Q: The target is a bacterial DUF2283 domain-containing protein: MNISYDKQADAMYIRFQEDKVEKTIKIQEGIIIDINSNGNLLGIELLDVSLKMPLESLSHIGFDFPIEKHKTLTSA

The starting nanobody, numbered sequentially along its chain, is: QVQLQESGGGLVQPGGSLRLSCAASGRTSGISGMGWFRQAPGKGREFVASISIIRGLTDYTDSVKGRFTISRDNAKNTMYLQMNNLKPEDTATYYCARLTFFSVGNGIPEADHWGQGTQVTVSS

In silico complex, binder last:
């Protein structure tokens, strides 16, 4: 997952995966999503980010993401 | 405040080339892309090309694909439209715009500010 921020535009893009963008959808003003041909989420664009959150909060991002034993990380 | 200034229009023969520039000044926030639109006399304003600010994407209307190339110089806050193999049907006033919604595919781009326009005339 990649998060980029453009200071001049005050825009952020959260990219979950790389793929061809099939469709772009405006959820509301300043919140835009990209999806692929399978309907899977590729990324989220946020505009006017400094008006939505303190930018200092972007210096740390936590993931509460459990790792399960049956994932492919176990040897076959 | 936002100001958009187009330049580079002119009179050119069919098959010729022009490069349009759009210099942006003032507020730089609140956009997802920049775009070029055009309006021929007696017709509505139509989408030509767009470029995203942060997503590394471009979009073109079908009639200009392969002939027109949009680009952006972030350091100069300037957008360009390289127009090659120009045809009489490309004759129009070309406007640059700030897009609050950059879209590819089925979406319709949305703009909040427009330039004054630059005339492109393709005539033998």
């Amino acid at each position: 997952m990649n998060i980029s921020y453009d200071k001049q535009a005050d825009a952020m893009y959260i990219r979950f995966q790389e793929d061809k963008v099939e469709k772009t959808i405006k959820i509301q003003e300043g919140i835009i999503i990209d999806i692929n041909s399978n309907g899977n989420l590729l990324g989220i664009e946020l505009l006017d980010v400094s008006l939505k959150m303190p930018l200092e909060s972007l210096s740390h991002i936590g993931f509460d993401f459990p790792i399960e034993k049956h994932k492919t990380l176990t040897s076959a | 405040q936002v100001q958009l200034q187009e330049s580079g229009g002119g009179l050119v023969q069919p098959g010729g080339s022009l490069r349009l520039s759009c210099a942006a000044s003032g507020r730089t926030s609140g956009i997802s892309g920049m775009g070029w639109f055009r309006q021929a006399p007696g017709k509505g304003r139509e989408f030509v090309a767009s470029i995203s600010i942060i997503r590394g994407l471009t979009d073109y209307t079908d009639s200009v694909k392969g002939r027109f190339t949009i680009s952006r110089d972030n350091a100069k806050n300037t957008m360009y439209l390289q127009m090659n193999n120009l045809k009489p049907e490309d004759t129009a006033t070309y406007y640059c715009a700030r897009l609050t919604f950059f879209s590819v595919g089925n979406g319709i781009p949305e703009a909040d500010h427009w330039g004054q326009g630059t005339q492109v005339t393709v005539s033998s």

A: All structures and binding effects here come from computation, not measurement.

Q: How does the nanobody fare with Gly30 to Ser, Ile31 to Ser, Phe101 to Tyr and Val104 to Gly?

A: Gly30 hydrogen-bonds to target Ala9 and Asp48, Ile31 grazes the surface, Phe101 packs against target Thr24, Ile25, Lys26 and Ile32, and Val104 against target Val21. This mutant ranks far worse than the start, our reference. No reliable pose emerges, and no single substitution can be blamed.

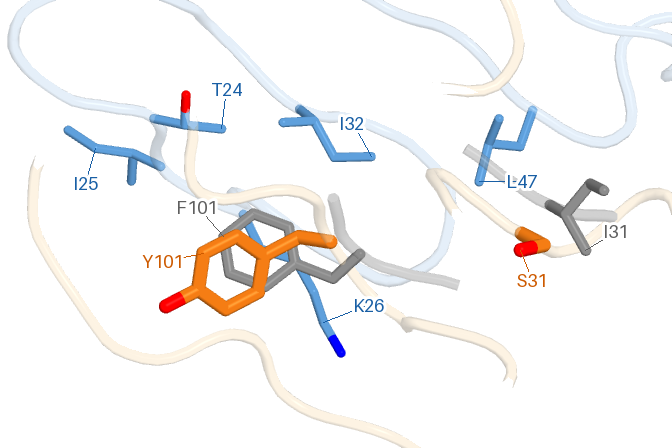
Phe101 to Tyr and Ile31 to Ser near target Thr24, Lys26 and Leu47, with old side chains gray, new ones orange and the target blue. Throughout, dashed lines are the polar contacts of just the one model drawn; the text goes by what most predictions agree on, which may be fewer bonds.

Q: What about Ile31 to Arg alone, in CDR1?

A: Ile31 brushes target Ala9, Ala11 and Leu47. The predicted effect is negative. Arginine only skims Ala9 and Leu47, probably bringing charge to a nonpolar spot without finding a partner.

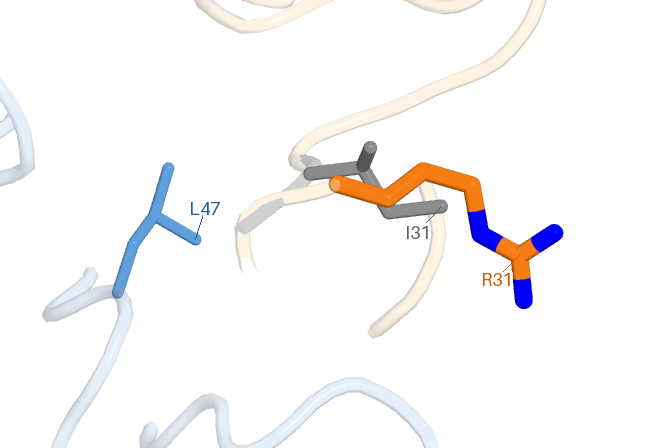
Ile31 to Arg beside target Leu47.

Q: And Arg55 to Lys, in CDR2?

A: Arg55 packs against target Tyr13, Asp34 and Glu45, forming salt bridges with both acids. The mutant ranks better and becomes the reference. Lysine keeps both bridges and the Tyr13 contact, while the binder's Ile54 gains target Ala11. The smaller charged tip may fit between the acids more easily.

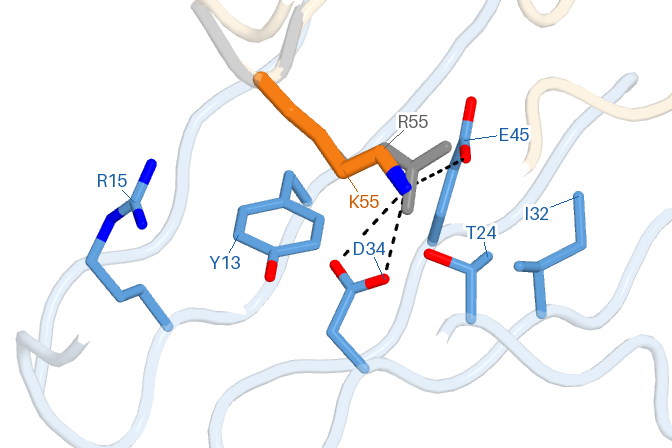
Arg55 to Lys among target Tyr13, Asp34 and Glu45.

Q: What follows from Ile54 to Thr with Leu57 to Pro?

A: Ile54 lies against target Tyr5, Asp6, Ala11, Met12 and Tyr13, while Leu57 grazes target Val21. The predicted effect is strongly negative. Threonine only brushes that patch, and proline makes no lasting contact. Lost hydrophobic packing is a plausible cause, though proline could also distort CDR2.

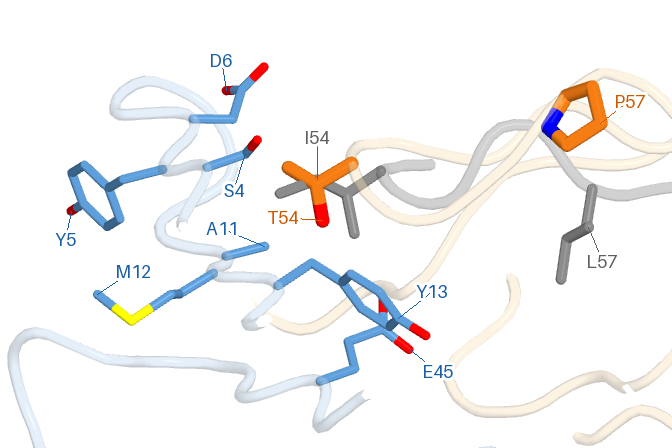
Ile54 to Thr and Leu57 to Pro, with target Tyr5, Ala11 and Tyr13.

Q: Suppose Lys55 returns to Arg, alongside Phe101 to Ser?

A: Lys55 bridges the two target acids, and Phe101 covers target Thr24 to Lys26 and Ile32. The pair ranks worse. Arginine retains the bridges, but serine hardly reaches Lys26. Arginine already ranks below lysine, so the missing ring's share is uncertain.

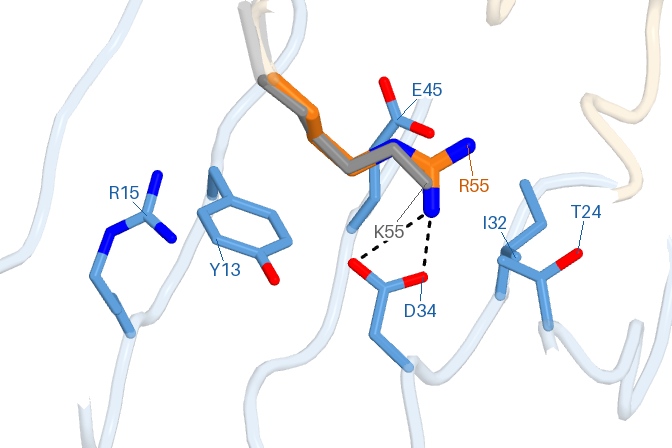
Lys55 to Arg near target Tyr13, Asp34 and Glu45.

Q: How about Gly30 to Phe, Ile53 to Tyr, Lys55 to Tyr and Phe102 to Gln?

A: Gly30 bonds to target Ala9 and Asp48, and Lys55 holds its salt bridges. Ile53 skims target Asp6 and Ala9, and Phe102 target Thr24. The mutant ranks far worse, with no dependable placement. Losing the charge and crowding the glycine site could both contribute.

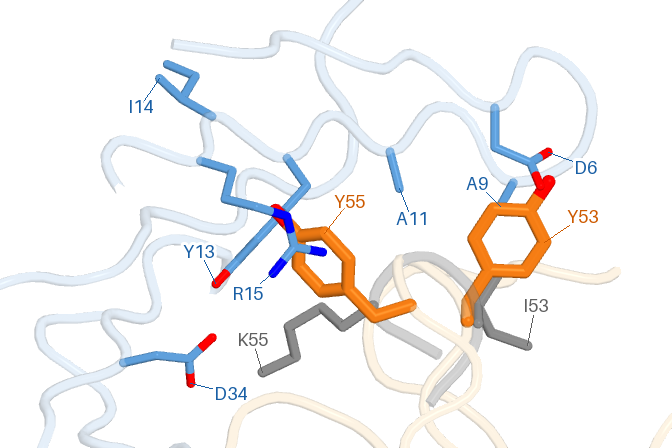
Lys55 to Tyr and Ile53 to Tyr, overlaid on the reference pose near target Asp6, Tyr13 and Asp34.

Q: What does Ser32 to Val do?

A: In the reference, this CDR1 serine hydrogen-bonds to target Glu45 and rests against target Leu47. The predicted effect is strongly negative. Valine keeps the Leu47 contact but loses the bond, suggesting that the acid needs a small polar partner here.

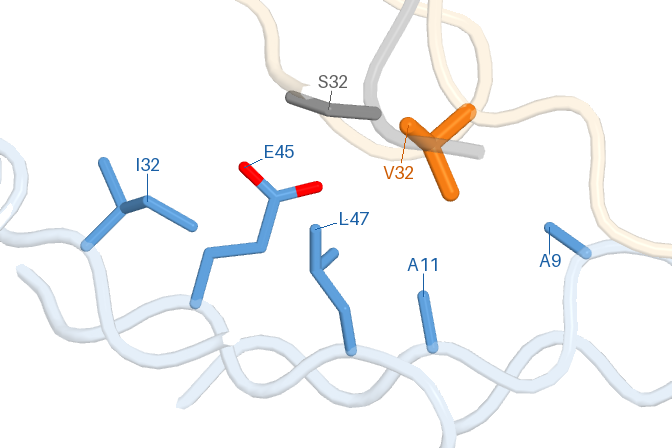
Ser32 to Val beside target Glu45 and Leu47.

Q: And Ile53 to Thr with Phe101 to Ile?

A: Ile53 lightly touches target Asp6 and Ala9, and Phe101 spans target Thr24 to Lys26 and Ile32. This mutant ranks worse. Threonine makes the same light contacts, but isoleucine packs only against Lys26. A branched chain probably covers this surface less well than a ring, though neither change is isolated.

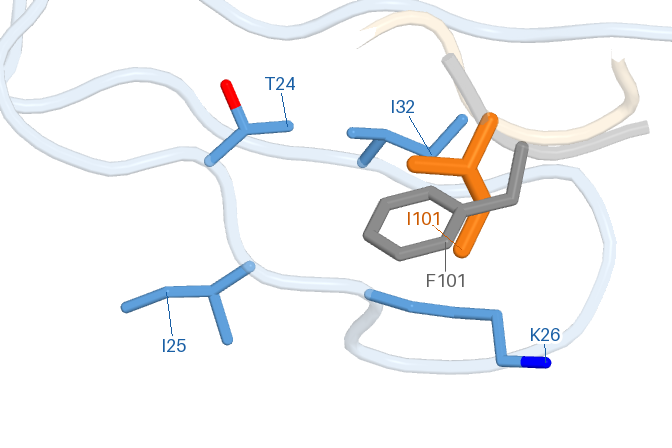
Phe101 to Ile against target Thr24, Ile25, Lys26 and Ile32.

Q: What of Ile54 to His, Lys55 to Val, Asn106 to Thr and Glu110 to Trp?

A: Ile54 fills the patch around target Tyr13, Lys55 pairs with the acids, and Glu110 forms a salt bridge with target Lys26. Asn106 has no stable contact. The combination ranks far worse and cannot be placed with confidence, plausibly because it removes the bridging charges and alters the packing at once.

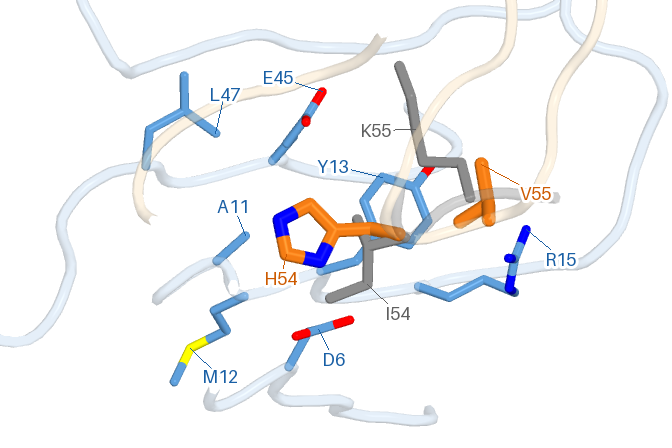
Ile54 to His and Lys55 to Val, overlaid on the reference pose near target Tyr13 and Glu45.

Q: What happens with Thr28 to Tyr, Ser29 to Leu, Phe101 to Asp and Asn106 to Trp?

A: Thr28 hydrogen-bonds to the backbone of target Gln8, Ser29 skims that same loop, Phe101 covers target Ile25 and its surroundings, and Asn106 stays clear. The predicted effect is strongly negative, and the pose is unresolved. Aspartate may suit that largely nonpolar surface poorly, but the added bulk could also matter.

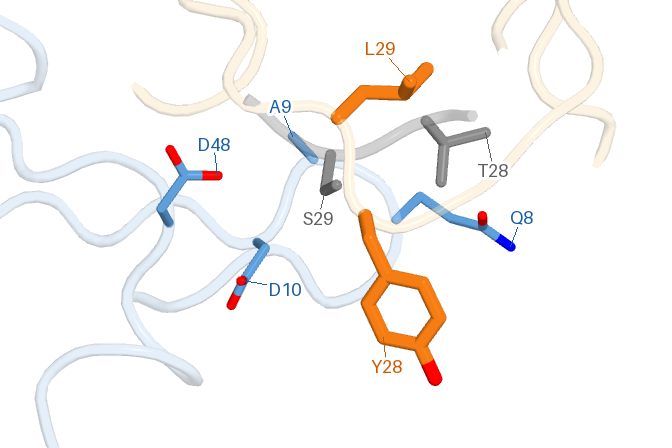
Ser29 to Leu and Thr28 to Tyr near target Gln8, Ala9 and Asp10.

Q: How do Thr28 to Ile and Ile54 to Val compare?

A: Thr28 bonds to target Gln8, and Ile54 reaches from target Tyr5 to Tyr13. Together they rank worse. Ile28 packs against Gln8 without the bond, and the shorter Val54 keeps Asp6, Ala11 and Tyr13 but loses Tyr5 and Met12. Either loss could be responsible.

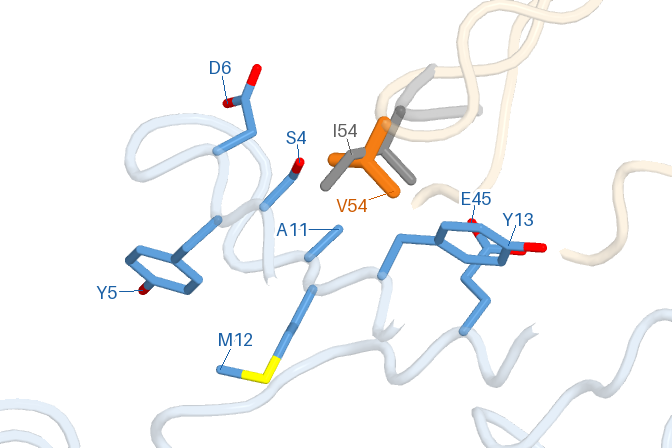
Ile54 to Val among target Tyr5, Ala11, Met12 and Tyr13.

Q: And Thr100 to Trp, in CDR3?

A: Thr100 just grazes target Ile32 and Leu47. The predicted effect is negative. Tryptophan lies against target Glu29 instead, perhaps because it is too large for the original spot.

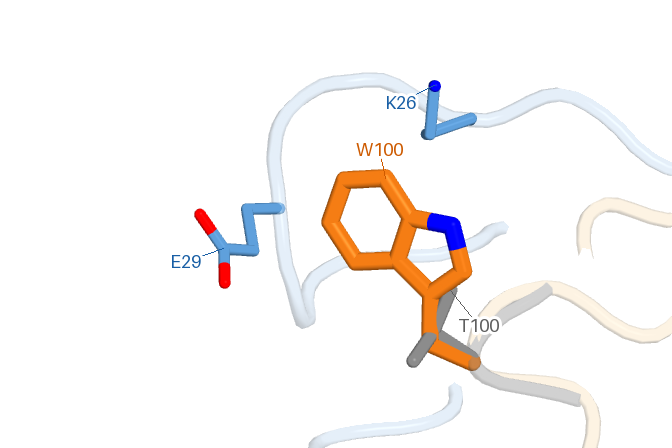
Thr100 to Trp near target Lys26 and Glu29.

Q: What about Ser29 to Asp, Ile54 to Leu, Ser103 to Tyr and Val104 to Ala?

A: Ser29 skims target Gln8 to Asp10 and Asp48, and Ile54 occupies its patch. Ser103 brushes target Thr24, to which Val104's backbone now bonds. The mutant ranks far worse. Asp29 gains a backbone bond to Gln8 but sits near Asp10 and Asp48, so repulsion may contribute. The binder's Gly30 also loses its Asp48 bond, Leu54 misses target Tyr5, and Ala104 trades Thr24 for target Val21.

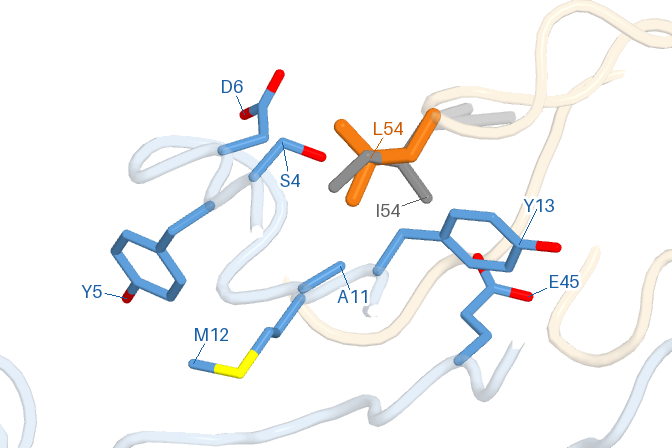
Ile54 to Leu among target Tyr5, Ala11, Met12 and Tyr13.

Q: Suppose we take Gly30 to Pro, Ser32 to Leu, Ile54 to Asn and Phe101 to Ser?

A: Gly30 and Ser32 supply hydrogen bonds to target Ala9, Asp48 and Glu45, while Ile54 and Phe101 supply broad packing. The predicted effect is strongly negative, with no trustworthy pose. Proline lacks a backbone NH and leucine a hydroxyl, so bonds and packing probably suffer together.

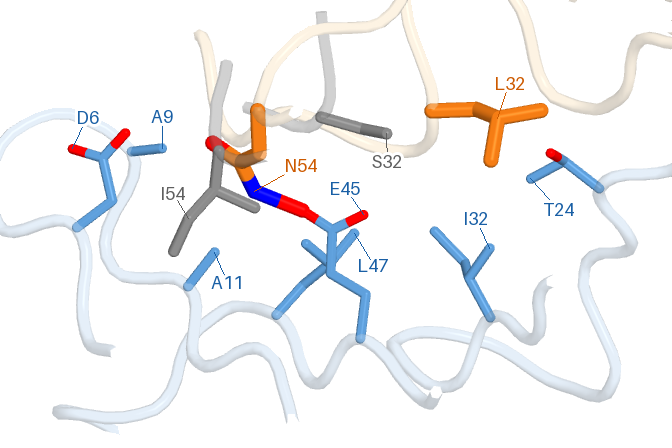
Ile54 to Asn and Ser32 to Leu near target Ala11, Glu45 and Leu47.

Q: How do Thr58 to Ile, Thr100 to Val, Phe101 to Tyr and Val104 to Pro fare?

A: Thr58 has no steady contact, Thr100 grazes target Ile32 and Leu47, Phe101 covers its usual surface, and Val104 bonds to target Thr24. This mutant ranks better, and all four carry into the reference. Tyr101 keeps the ring's packing and adds a hydrogen bond to Thr24's backbone, as does the binder's Ser103. Pro104 packs against target Val21 and may stiffen CDR3. Ile58 and Val100 add no contacts, and Gly30 loses its bond to target Ala9. The credit cannot be divided, and Tyr101 also appears in the poorly ranked first mutant.

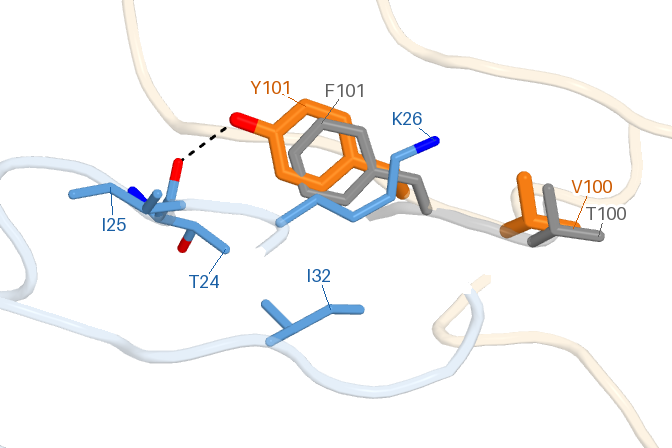
Phe101 to Tyr and Thr100 to Val near target Thr24, Ile25, Lys26 and Ile32.

Q: What about Ile108 to Lys with Ala111 to Val?

A: Neither CDR3 residue steadily touches the target. The predicted effect is positive, making this the reference. The new side chains stay clear too, so contacts do not explain the gain.

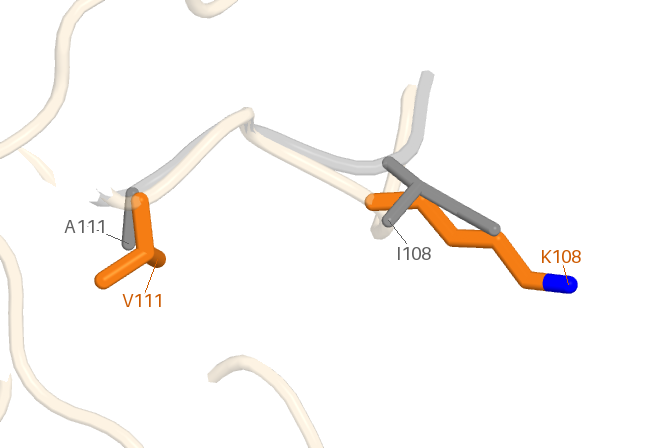
Ile108 to Lys and Ala111 to Val, with no target residue close enough to draw.

Q: And Ser103 to Gln?

A: Ser103 packs against target Thr24 and hydrogen-bonds to its backbone. The mutant ranks worse. Glutamine only brushes target Lys23 and Thr24, and the binder's Pro104 loses Lys23. The longer side chain probably cannot make serine's close bond.

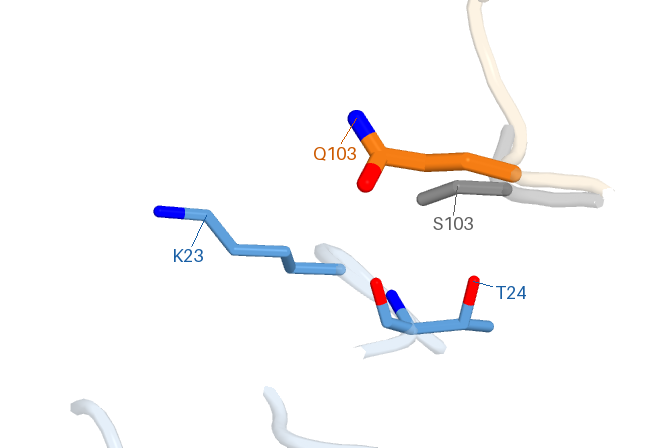
Ser103 to Gln beside target Lys23 and Thr24.

Q: Which design ranks best overall?

A: The one carrying Lys55, Ile58, Val100, Tyr101, Pro104, Lys108 and Val111 ranks far better than the start, with a confidently predicted interface. Its sequence is: QVQLQESGGGLVQPGGSLRLSCAASGRTSGISGMGWFRQAPGKGREFVASISIIKGLIDYTDSVKGRFTISRDNAKNTMYLQMNNLKPEDTATYYCARLVYFSPGNGKPEVDHWGQGTQVTVSS

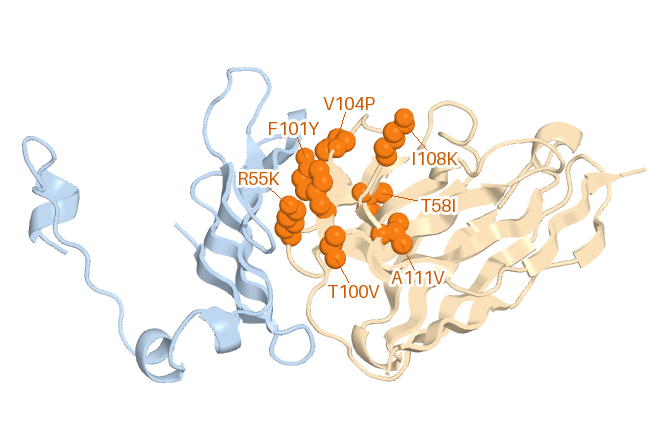
The final complex, with the target pale blue, the binder pale orange and side chains that differ from the start as orange spheres.

Q: What does this target want from a binder?

A: In CDR1, the predictions favor small residues that hydrogen-bond: Thr28 to target Gln8, Gly30 to target Asp48 and especially Ser32 to target Glu45. In CDR2, they favor Ile54 on the patch around target Ala11 and Tyr13, and lysine over arginine at 55, facing target Asp34 and Glu45. In CDR3, they favor an aromatic ring at 101 across target Thr24 to Lys26 and Ile32, with the short Ser103 bonding to Thr24. The best design also sets Pro104 against target Val21 and pairs Glu110 with target Lys26, though neither is tested alone.

The predictions disfavor valine at 32, arginine at 31, tryptophan at 100 and glutamine at 103. On less direct evidence, from combined substitutions, they also argue against shrinking 54 or 101, removing the charge at 55, and placing an acid at 29 beside target Asp10 and Asp48.